# A nanobody against a GntR C-terminal domain

The binder covered a largely helical surface of a GntR C-terminal domain-containing protein from Bacillus sp. AFS040349. Glutamates lined one side, beside a stretch of mixed polar and hydrophobic residues. All structures here were computed rather than measured, so every effect on binding is a prediction.

Target: MGMERIKKHGIDTELLEEMQNILKQMKEVKDVYSYTQLNHSFHMCLINMSKSETVKNMYLRLGWPLLRIQSVSFAKEGNIEKSINEHQLIINLLNEQKLDELSDLIVKHNEDVIVSVQKVLRS

Starting nanobody: QVQLVESGGGLVQPGRSLRLSCAASGYIISFMPMAWYRQAPGKQRELVASISTSGRIKYADSVKGRFTISRDNGKNTVYLQMNSLKPEDTAVYYCNVEWFDYWGQGTQVTVSS

Predicted complex (target, then binder):
Amino acid sequence: MGMERIKKHGIDTELLEEMQNILKQMKEVKDVYSYTQLNHSFHMCLINMSKSETVKNMYLRLGWPLLRIQSVSFAKEGNIEKSINEHQLIINLLNEQKLDELSDLIVKHNEDVIVSVQKVLRS
Amino acid sequence: QVQLVESGGGLVQPGRSLRLSCAASGYIISFMPMAWYRQAPGKQRELVASISTSGRIKYADSVKGRFTISRDNGKNTVYLQMNSLKPEDTAVYYCNVEWFDYWGQGTQVTVSS
Repeated sequence: MGMERIKKHGIDTELLEEMQNILKQMKEVKDVYSYTQLNHSFHMCLINMSKSETVKNMYLRLGWPLLRIQSVSFAKEGNIEKSINEHQLIINLLNEQKLDELSDLIVKHNEDVIVSVQKVLRS
Repeated sequence: QVQLVESGGGLVQPGRSLRLSCAASGYIISFMPMAWYRQAPGKQRELVASISTSGRIKYADSVKGRFTISRDNGKNTVYLQMNSLKPEDTAVYYCNVEWFDYWGQGTQVTVSS
């Protein structure tokens, strides 16, 4: 969904620069609270790059409740490192303009987030 | 929870200066873009200035050269320095974490002879 709009409109280099700075900070922070805020900013960059107001508004309505659920997931061992690796891969594919591979990665990334949220809710 | 508290507004004569502050809590201002917006009576809210996480700054054309946005990460505070104020700058000024759609209560700036 968001990837089809990126393919149509091209890559916003200002947003890509922002994503790279956010990833740098994600690698530097030590606490789950800071990481979760940076993760939200990373996803907002992707959403804004798609230029979809509908997706943006849906994500904003989730707001703080979503961050609270994500922070529980990020507190589990290994999940922050997995997230950093996935965000780095997203940036690499954007830099290389490999948009088809990026689309597949974003779909898998979203599926993994859903599974993680379901596990937290079932706990 | 996130709180944004604007301060520094007031009544001033044209040509004078004011400095607005936006103190944030529950949120780290360097992790997301921060912005100042304003809304005059009967008008829509408009962007005045923004600063990105990497430090990229944007201004509305109507304030370029007169207003300066800045941030102090140590104080978790965003500033708007407003020089050469004009009557058309009269508005309630809000700081905003746009990517959370979160707003302060605003601070009134009135520029009047």

Numbering runs sequentially along each chain, not by an antibody scheme. Initially, CDR1 lay around target Gln37, CDR2 faced target Glu14, Glu17 and Glu18, and CDR3 reached target His40 and Met44. Substitutions are always in the binder, and each mutant was compared with the baseline, the best design up to that point.

## 1. S30T, S54E, D101S

Together, S30T, S54E and D101S were predicted to be strongly deleterious. Binder Ser54 had hydrogen-bonded to target Glu18, while the other replaced residues only grazed the target. The mutant had no reliable pose. Repulsion between glutamates is a plausible cause, though S54E was not tested alone.

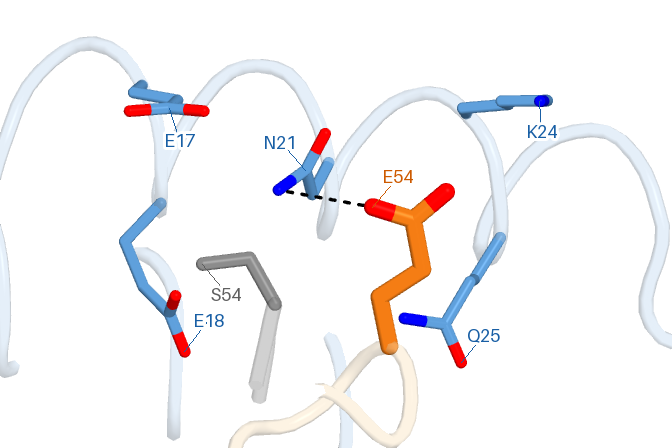
S54E near target Glu18 and Asn21, with the old side chain gray, the new one orange and target residues blue. These views use one predicted model apiece and draw its polar contacts as dashes; the text goes by what most predictions agree on, which may be fewer bonds.

## 2. W99E

The W99E mutant was predicted to bind far more weakly. In CDR3, Trp99 had packed against target Ser41, Met44 and Cys45. No dependable placement emerged with glutamate, whose charge probably suited this partly hydrophobic patch poorly.

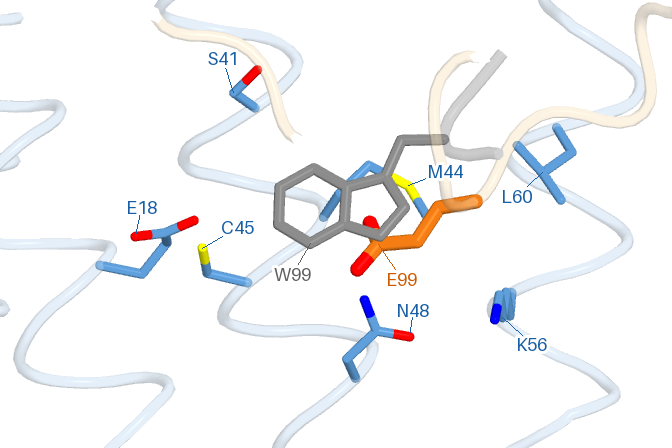
W99E overlaid on the baseline pose, near target Ser41, Met44 and Cys45.

## 3. F31Y, K58S, E98R

Combining F31Y, K58S and E98R was predicted to be neutral, so the baseline stayed. Binder Tyr31 kept most of the phenylalanine's packing and hydrogen-bonded to target Ser34. Binder Ser58 lost the lysine's salt bridge to target Glu14, but Arg98 in CDR3 formed one, perhaps compensating.

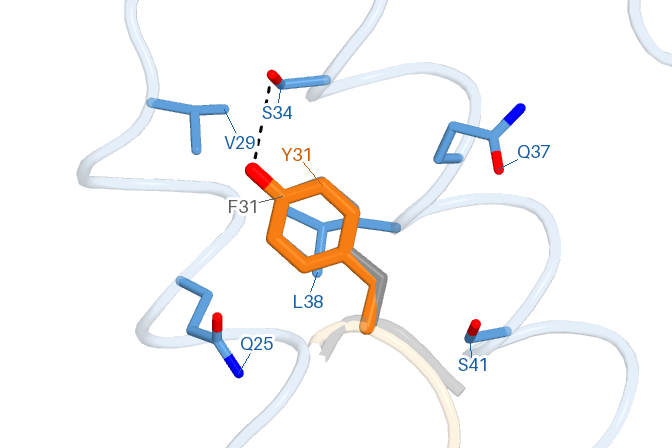
F31Y beside target Ser34, Gln37 and Leu38.

## 4. P33Y, S52A, W99Y

P33Y, S52A and W99Y weakened predicted binding. Binder Pro33 and Ser52 had only brushed target Glu18, so disturbing the more extensive packing of binder Trp99 seems a likelier cause. The mutant's position was uncertain, however, and the effects could not be separated.

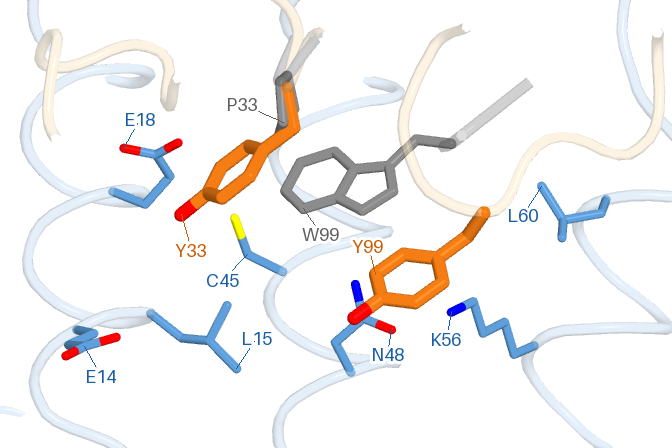
W99Y and P33Y overlaid on the baseline pose, with target Glu18, Cys45 and Asn48.

## 5. F31Y

Alone, F31Y left predicted binding about the same and was not kept. Like phenylalanine, this CDR1 tyrosine packed against target Gln25, Ser34, Gln37 and Leu38. Its added hydrogen bond to target Ser34 brought no evident gain, possibly because a hydroxyl must give up water to make such a bond.

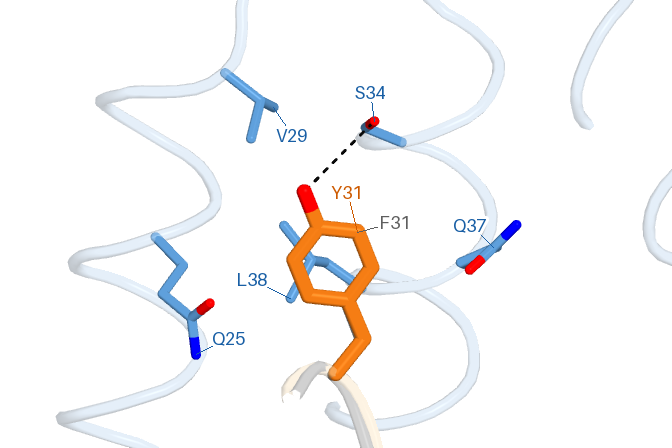
F31Y among target Gln25, Ser34, Gln37 and Leu38.

## 6. R56Y

R56Y was predicted to be highly deleterious. Arg56 in CDR2 had formed salt bridges with target Glu14 and Glu17, which an uncharged tyrosine cannot do. The complex could no longer be modeled with confidence, suggesting that positive charge mattered here.

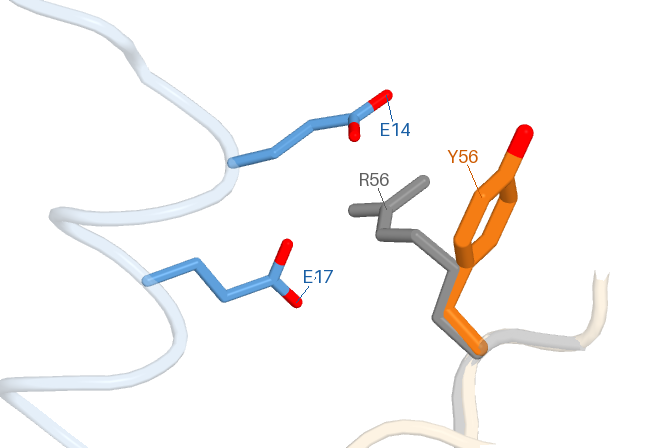
R56Y overlaid on the baseline pose, beside target Glu14 and Glu17.

## 7. F31Q

With F31Q, predicted binding became much weaker. Binder Phe31 had rested against target Leu38 and its neighbors, and the glutamine mutant found no convincing pose. Since tyrosine had been tolerated, the site appeared to need a broad aromatic face.

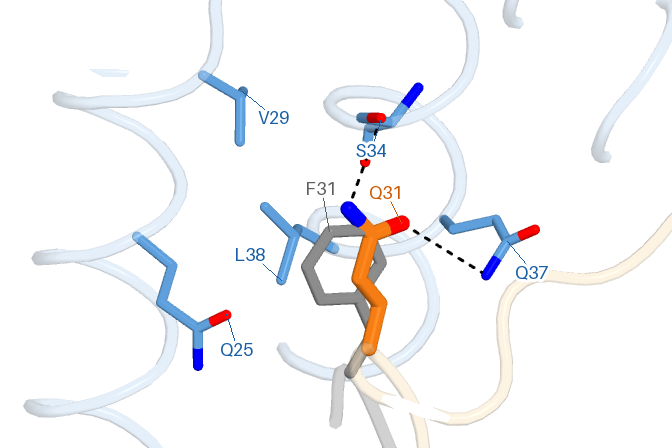
F31Q near target Gln25, Gln37 and Leu38.

## 8. I28T, P33Y, S52R

The mutant carrying I28T, P33Y and S52R was predicted to bind more tightly and became the baseline. Binder Thr28 preserved the backbone hydrogen bond to target Gln37, and binder Tyr33 made no lasting contact. In CDR2, Arg52 packed against target Glu18, which serine had hardly reached. Elsewhere, binder Tyr27 gained packing with target Trp64, while binder Met32 lost contacts. Arginine plausibly suited the acidic surface, but no single substitution could be credited.

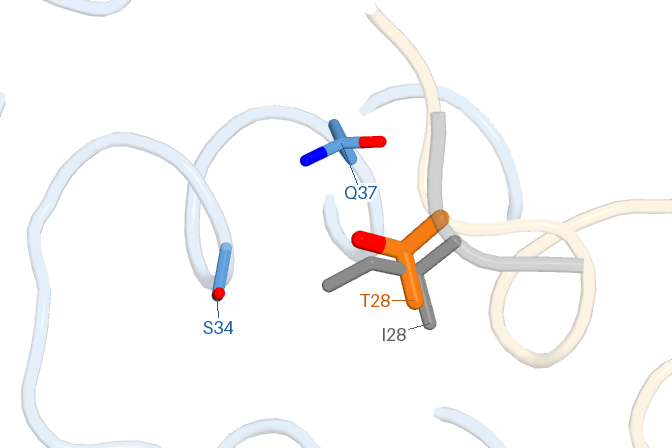
I28T beside target Ser34 and Gln37.

## 9. W99Y

On this baseline, W99Y alone was predicted to be strongly deleterious. Binder Trp99 had lain against target His40, Ser41 and Met44, and with tyrosine the binding mode was unresolved. The smaller ring may have fitted poorly in this arrangement of CDR3.

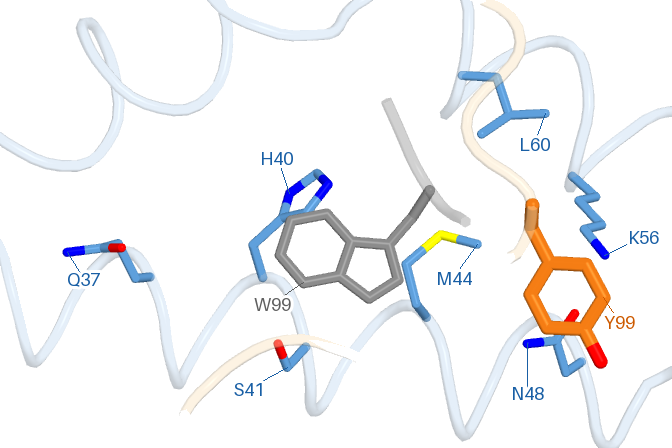
W99Y overlaid on the baseline pose, near target His40, Ser41 and Met44.

## 10. Y27R, F100L, D101I

Y27R, F100L and D101I together were predicted to be deleterious. The pose shifted, and binder Arg27 hydrogen-bonded to target Gln37, His40 and Ser41, where the tyrosine had packed against target Trp64. In CDR3, Ile101 gained packing with target Met44, Lys56 and Leu60, but Leu100 lost the phenylalanine's contacts with target Gly63 and Leu67. CDR1 also gave up backbone hydrogen bonds, and these losses may have outweighed the gains.

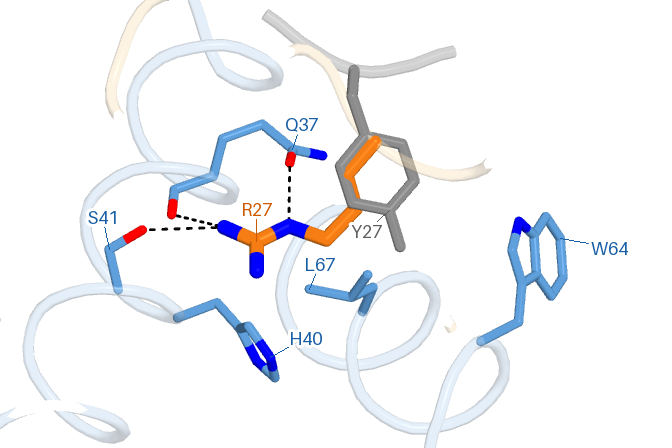
Y27R among target Gln37, His40 and Ser41.

## 11. Y27S

Y27S sharply weakened predicted binding. It removed the CDR1 ring that had leaned on target Trp64, and no trustworthy pose remained. Serine was probably too short to replace that packing.

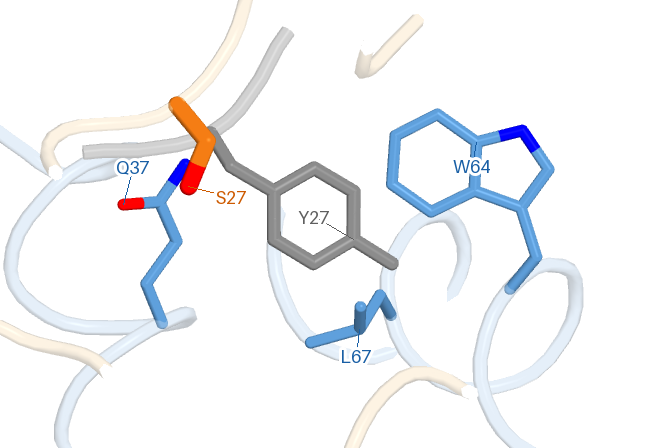
Y27S with target Gln37, Trp64 and Leu67.

## 12. R52T, W99Y, D101G

The combination of R52T, W99Y and D101G was predicted to bind much more weakly. Binder Thr52 still touched target Glu18 and hydrogen-bonded to it, but lacked arginine's charge. Binder Tyr99 left the tryptophan's contacts with target His40 and Ser41, reaching Ile47, Asn48 and Lys56 instead. Binder Gly101 made a backbone hydrogen bond to target Leu60. The result echoed W99Y alone, despite these new bonds.

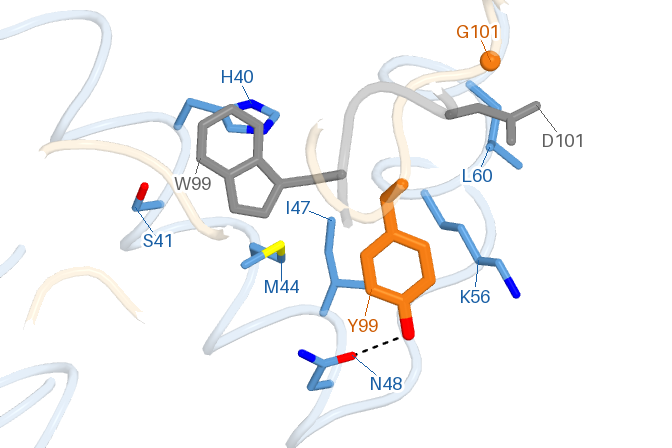
W99Y and D101G near target Met44, Asn48 and Leu60.

## 13. E98P

E98P was predicted to be beneficial and was carried forward. Binder Glu98 had hydrogen-bonded to target Asn48 and formed a salt bridge with target Lys56, whereas proline made only a backbone hydrogen bond to that lysine. Meanwhile, binder Tyr27 gained packing with target His40 and hydrogen bonds to the backbone of target Gln37 and Ser41. Proline restricts backbone rotation, so it may have shaped CDR3 in a way that seated the nanobody better.

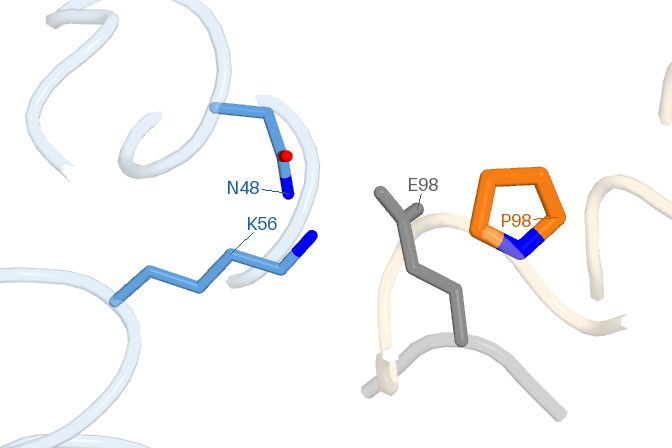
E98P beside target Asn48 and Lys56.

## 14. W99Y

This time, the W99Y mutant was predicted to bind more tightly, and it became the baseline. Binder Trp99 had packed against target Glu18, Ile22, Ser41, Met44 and Cys45. Tyrosine instead lay against target Leu15, Cys45 and Asn48, with a backbone hydrogen bond to the last. Binder Arg52 also gained a salt bridge to target Glu18. Only Pro98 distinguished this mutant from mutant 9, suggesting that the proline let the tyrosine sit favorably.

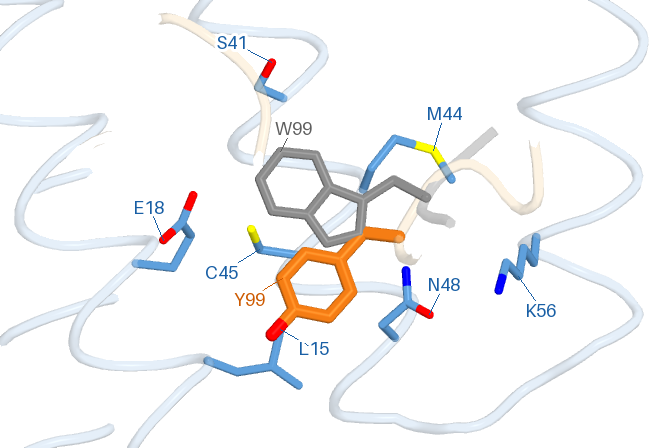
W99Y among target Leu15, Cys45 and Asn48.

## 15. T53P, S54T, Y99W

Introducing T53P, S54T and Y99W was predicted to be severely deleterious. Binder Thr53 and Ser54 had hydrogen-bonded along target Glu18 and Asn21, and the mutant could not be placed reliably. Proline has neither a hydroxyl nor a backbone NH, so it probably disrupted this network. Restoring tryptophan also undid the preceding gain, leaving the blame shared.

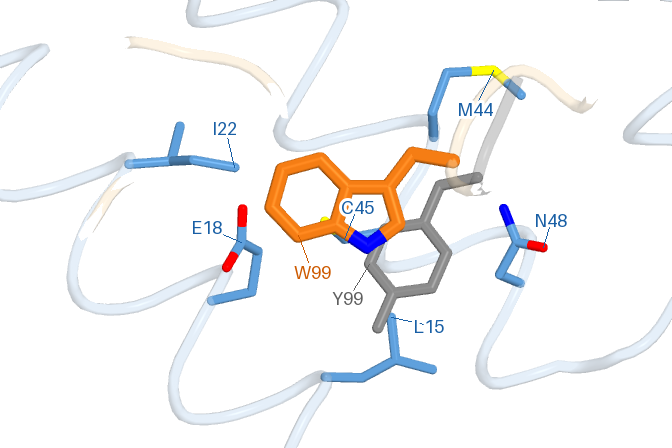
Y99W overlaid on the baseline pose, near target Leu15, Cys45 and Asn48.

## 16. R52N, T53S, K58N

Predicted binding fell steeply with R52N, T53S and K58N. Binder Arg52 had formed salt bridges with target Glu14 and Glu18, and binder Lys58 with Glu14; neither asparagine held a firm contact. Binder Ser53 kept the hydrogen bonds to target Glu18 but lost the threonine's packing and its bond to target Asn21. Lost charge pairing probably contributed.

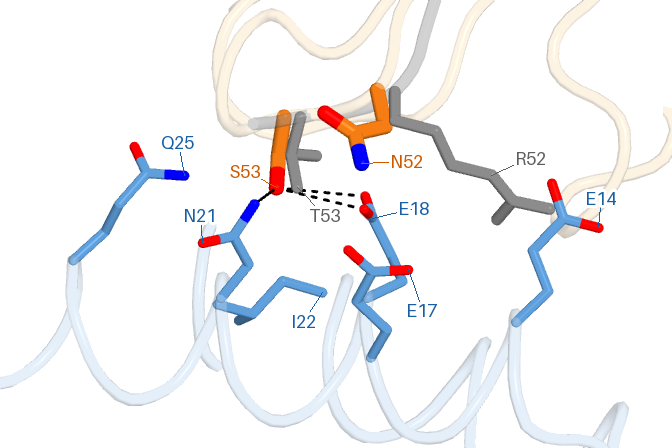
T53S and R52N facing target Glu14, Glu18 and Asn21.

## 17. Y27A, Y99G, F100Y

The Y27A, Y99G and F100Y mutant was predicted to bind far more weakly, with no credible pose. Alanine and glycine removed the rings that had met target His40 and Cys45, respectively. That loss could have sufficed, so little was learned about adding a hydroxyl to binder Phe100, which had packed against target His40, Ser41 and Met44.

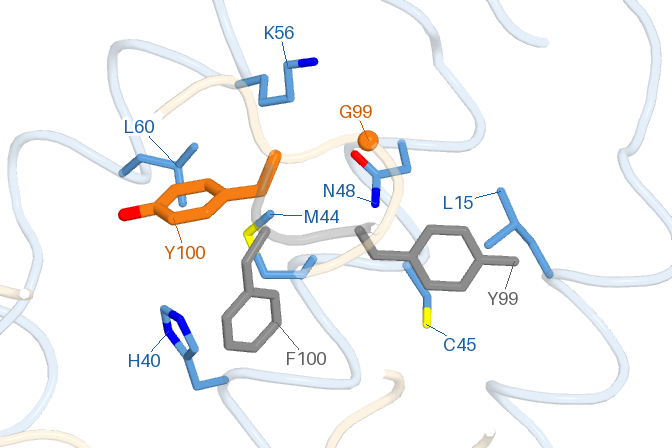
F100Y and Y99G near target His40, Met44 and Cys45.

## 18. Y27F, T53S, D101E

Although chemically conservative, Y27F, T53S and D101E were predicted to be deleterious. Binder Phe27 still packed against target His40 but lost the tyrosine's hydrogen bonds. Binder Ser53 bonded to target Glu18 and Gln25 rather than Glu18 and Asn21, and binder Glu101 lost the aspartate's salt bridge to target Lys56. The pose also shifted, obscuring individual effects.

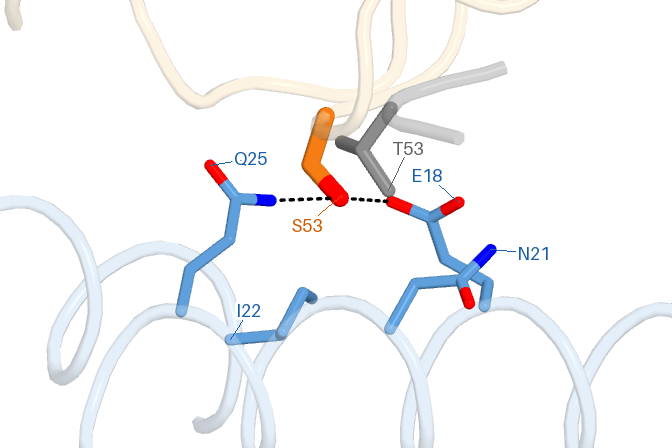
T53S near target Glu18, Asn21 and Gln25.

## What the predictions favored

The best design was mutant 14, carrying I28T, P33Y, S52R, E98P and W99Y. It had a confidently modeled interface and was predicted to bind far more tightly than the start.

Final nanobody: QVQLVESGGGLVQPGRSLRLSCAASGYTISFMYMAWYRQAPGKQRELVASIRTSGRIKYADSVKGRFTISRDNGKNTVYLQMNSLKPEDTAVYYCNVPYFDYWGQGTQVTVSS

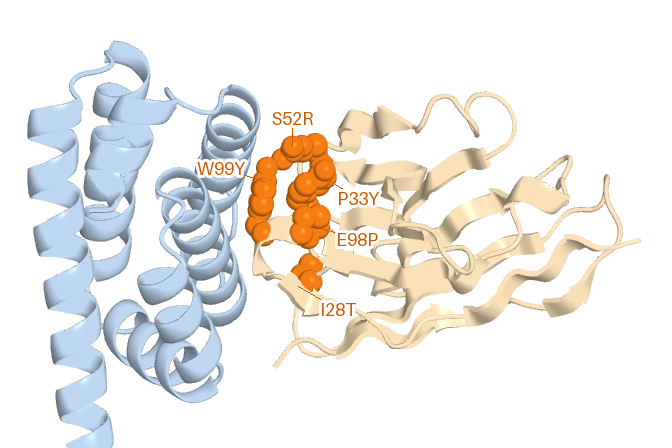
The final complex, with the target pale blue, the binder pale orange and side chains that differ from the start as orange spheres.

In CDR1, the predictions favored an aromatic ring at position 31 against target Leu38, and tyrosine at 27 to pack against target His40 and hydrogen-bond nearby. In CDR2, they favored positive charge facing target Glu14, Glu17 and Glu18, supplied by Arg52, Arg56 and Lys58, with only Arg56 tested alone. Binder Thr53 and Ser54 added small hydrogen-bonding side chains along target Glu18 and Asn21. In CDR3, the preferred arrangement was Pro98 followed by Tyr99 against target Leu15, Cys45 and Asn48, with Phe100 against target Met44.

The predictions argued against serine at binder position 27, glutamine at 31, glutamate at 99 and stripping charge from CDR2. They also disfavored tyrosine at 99 without proline at 98, where tryptophan had served better.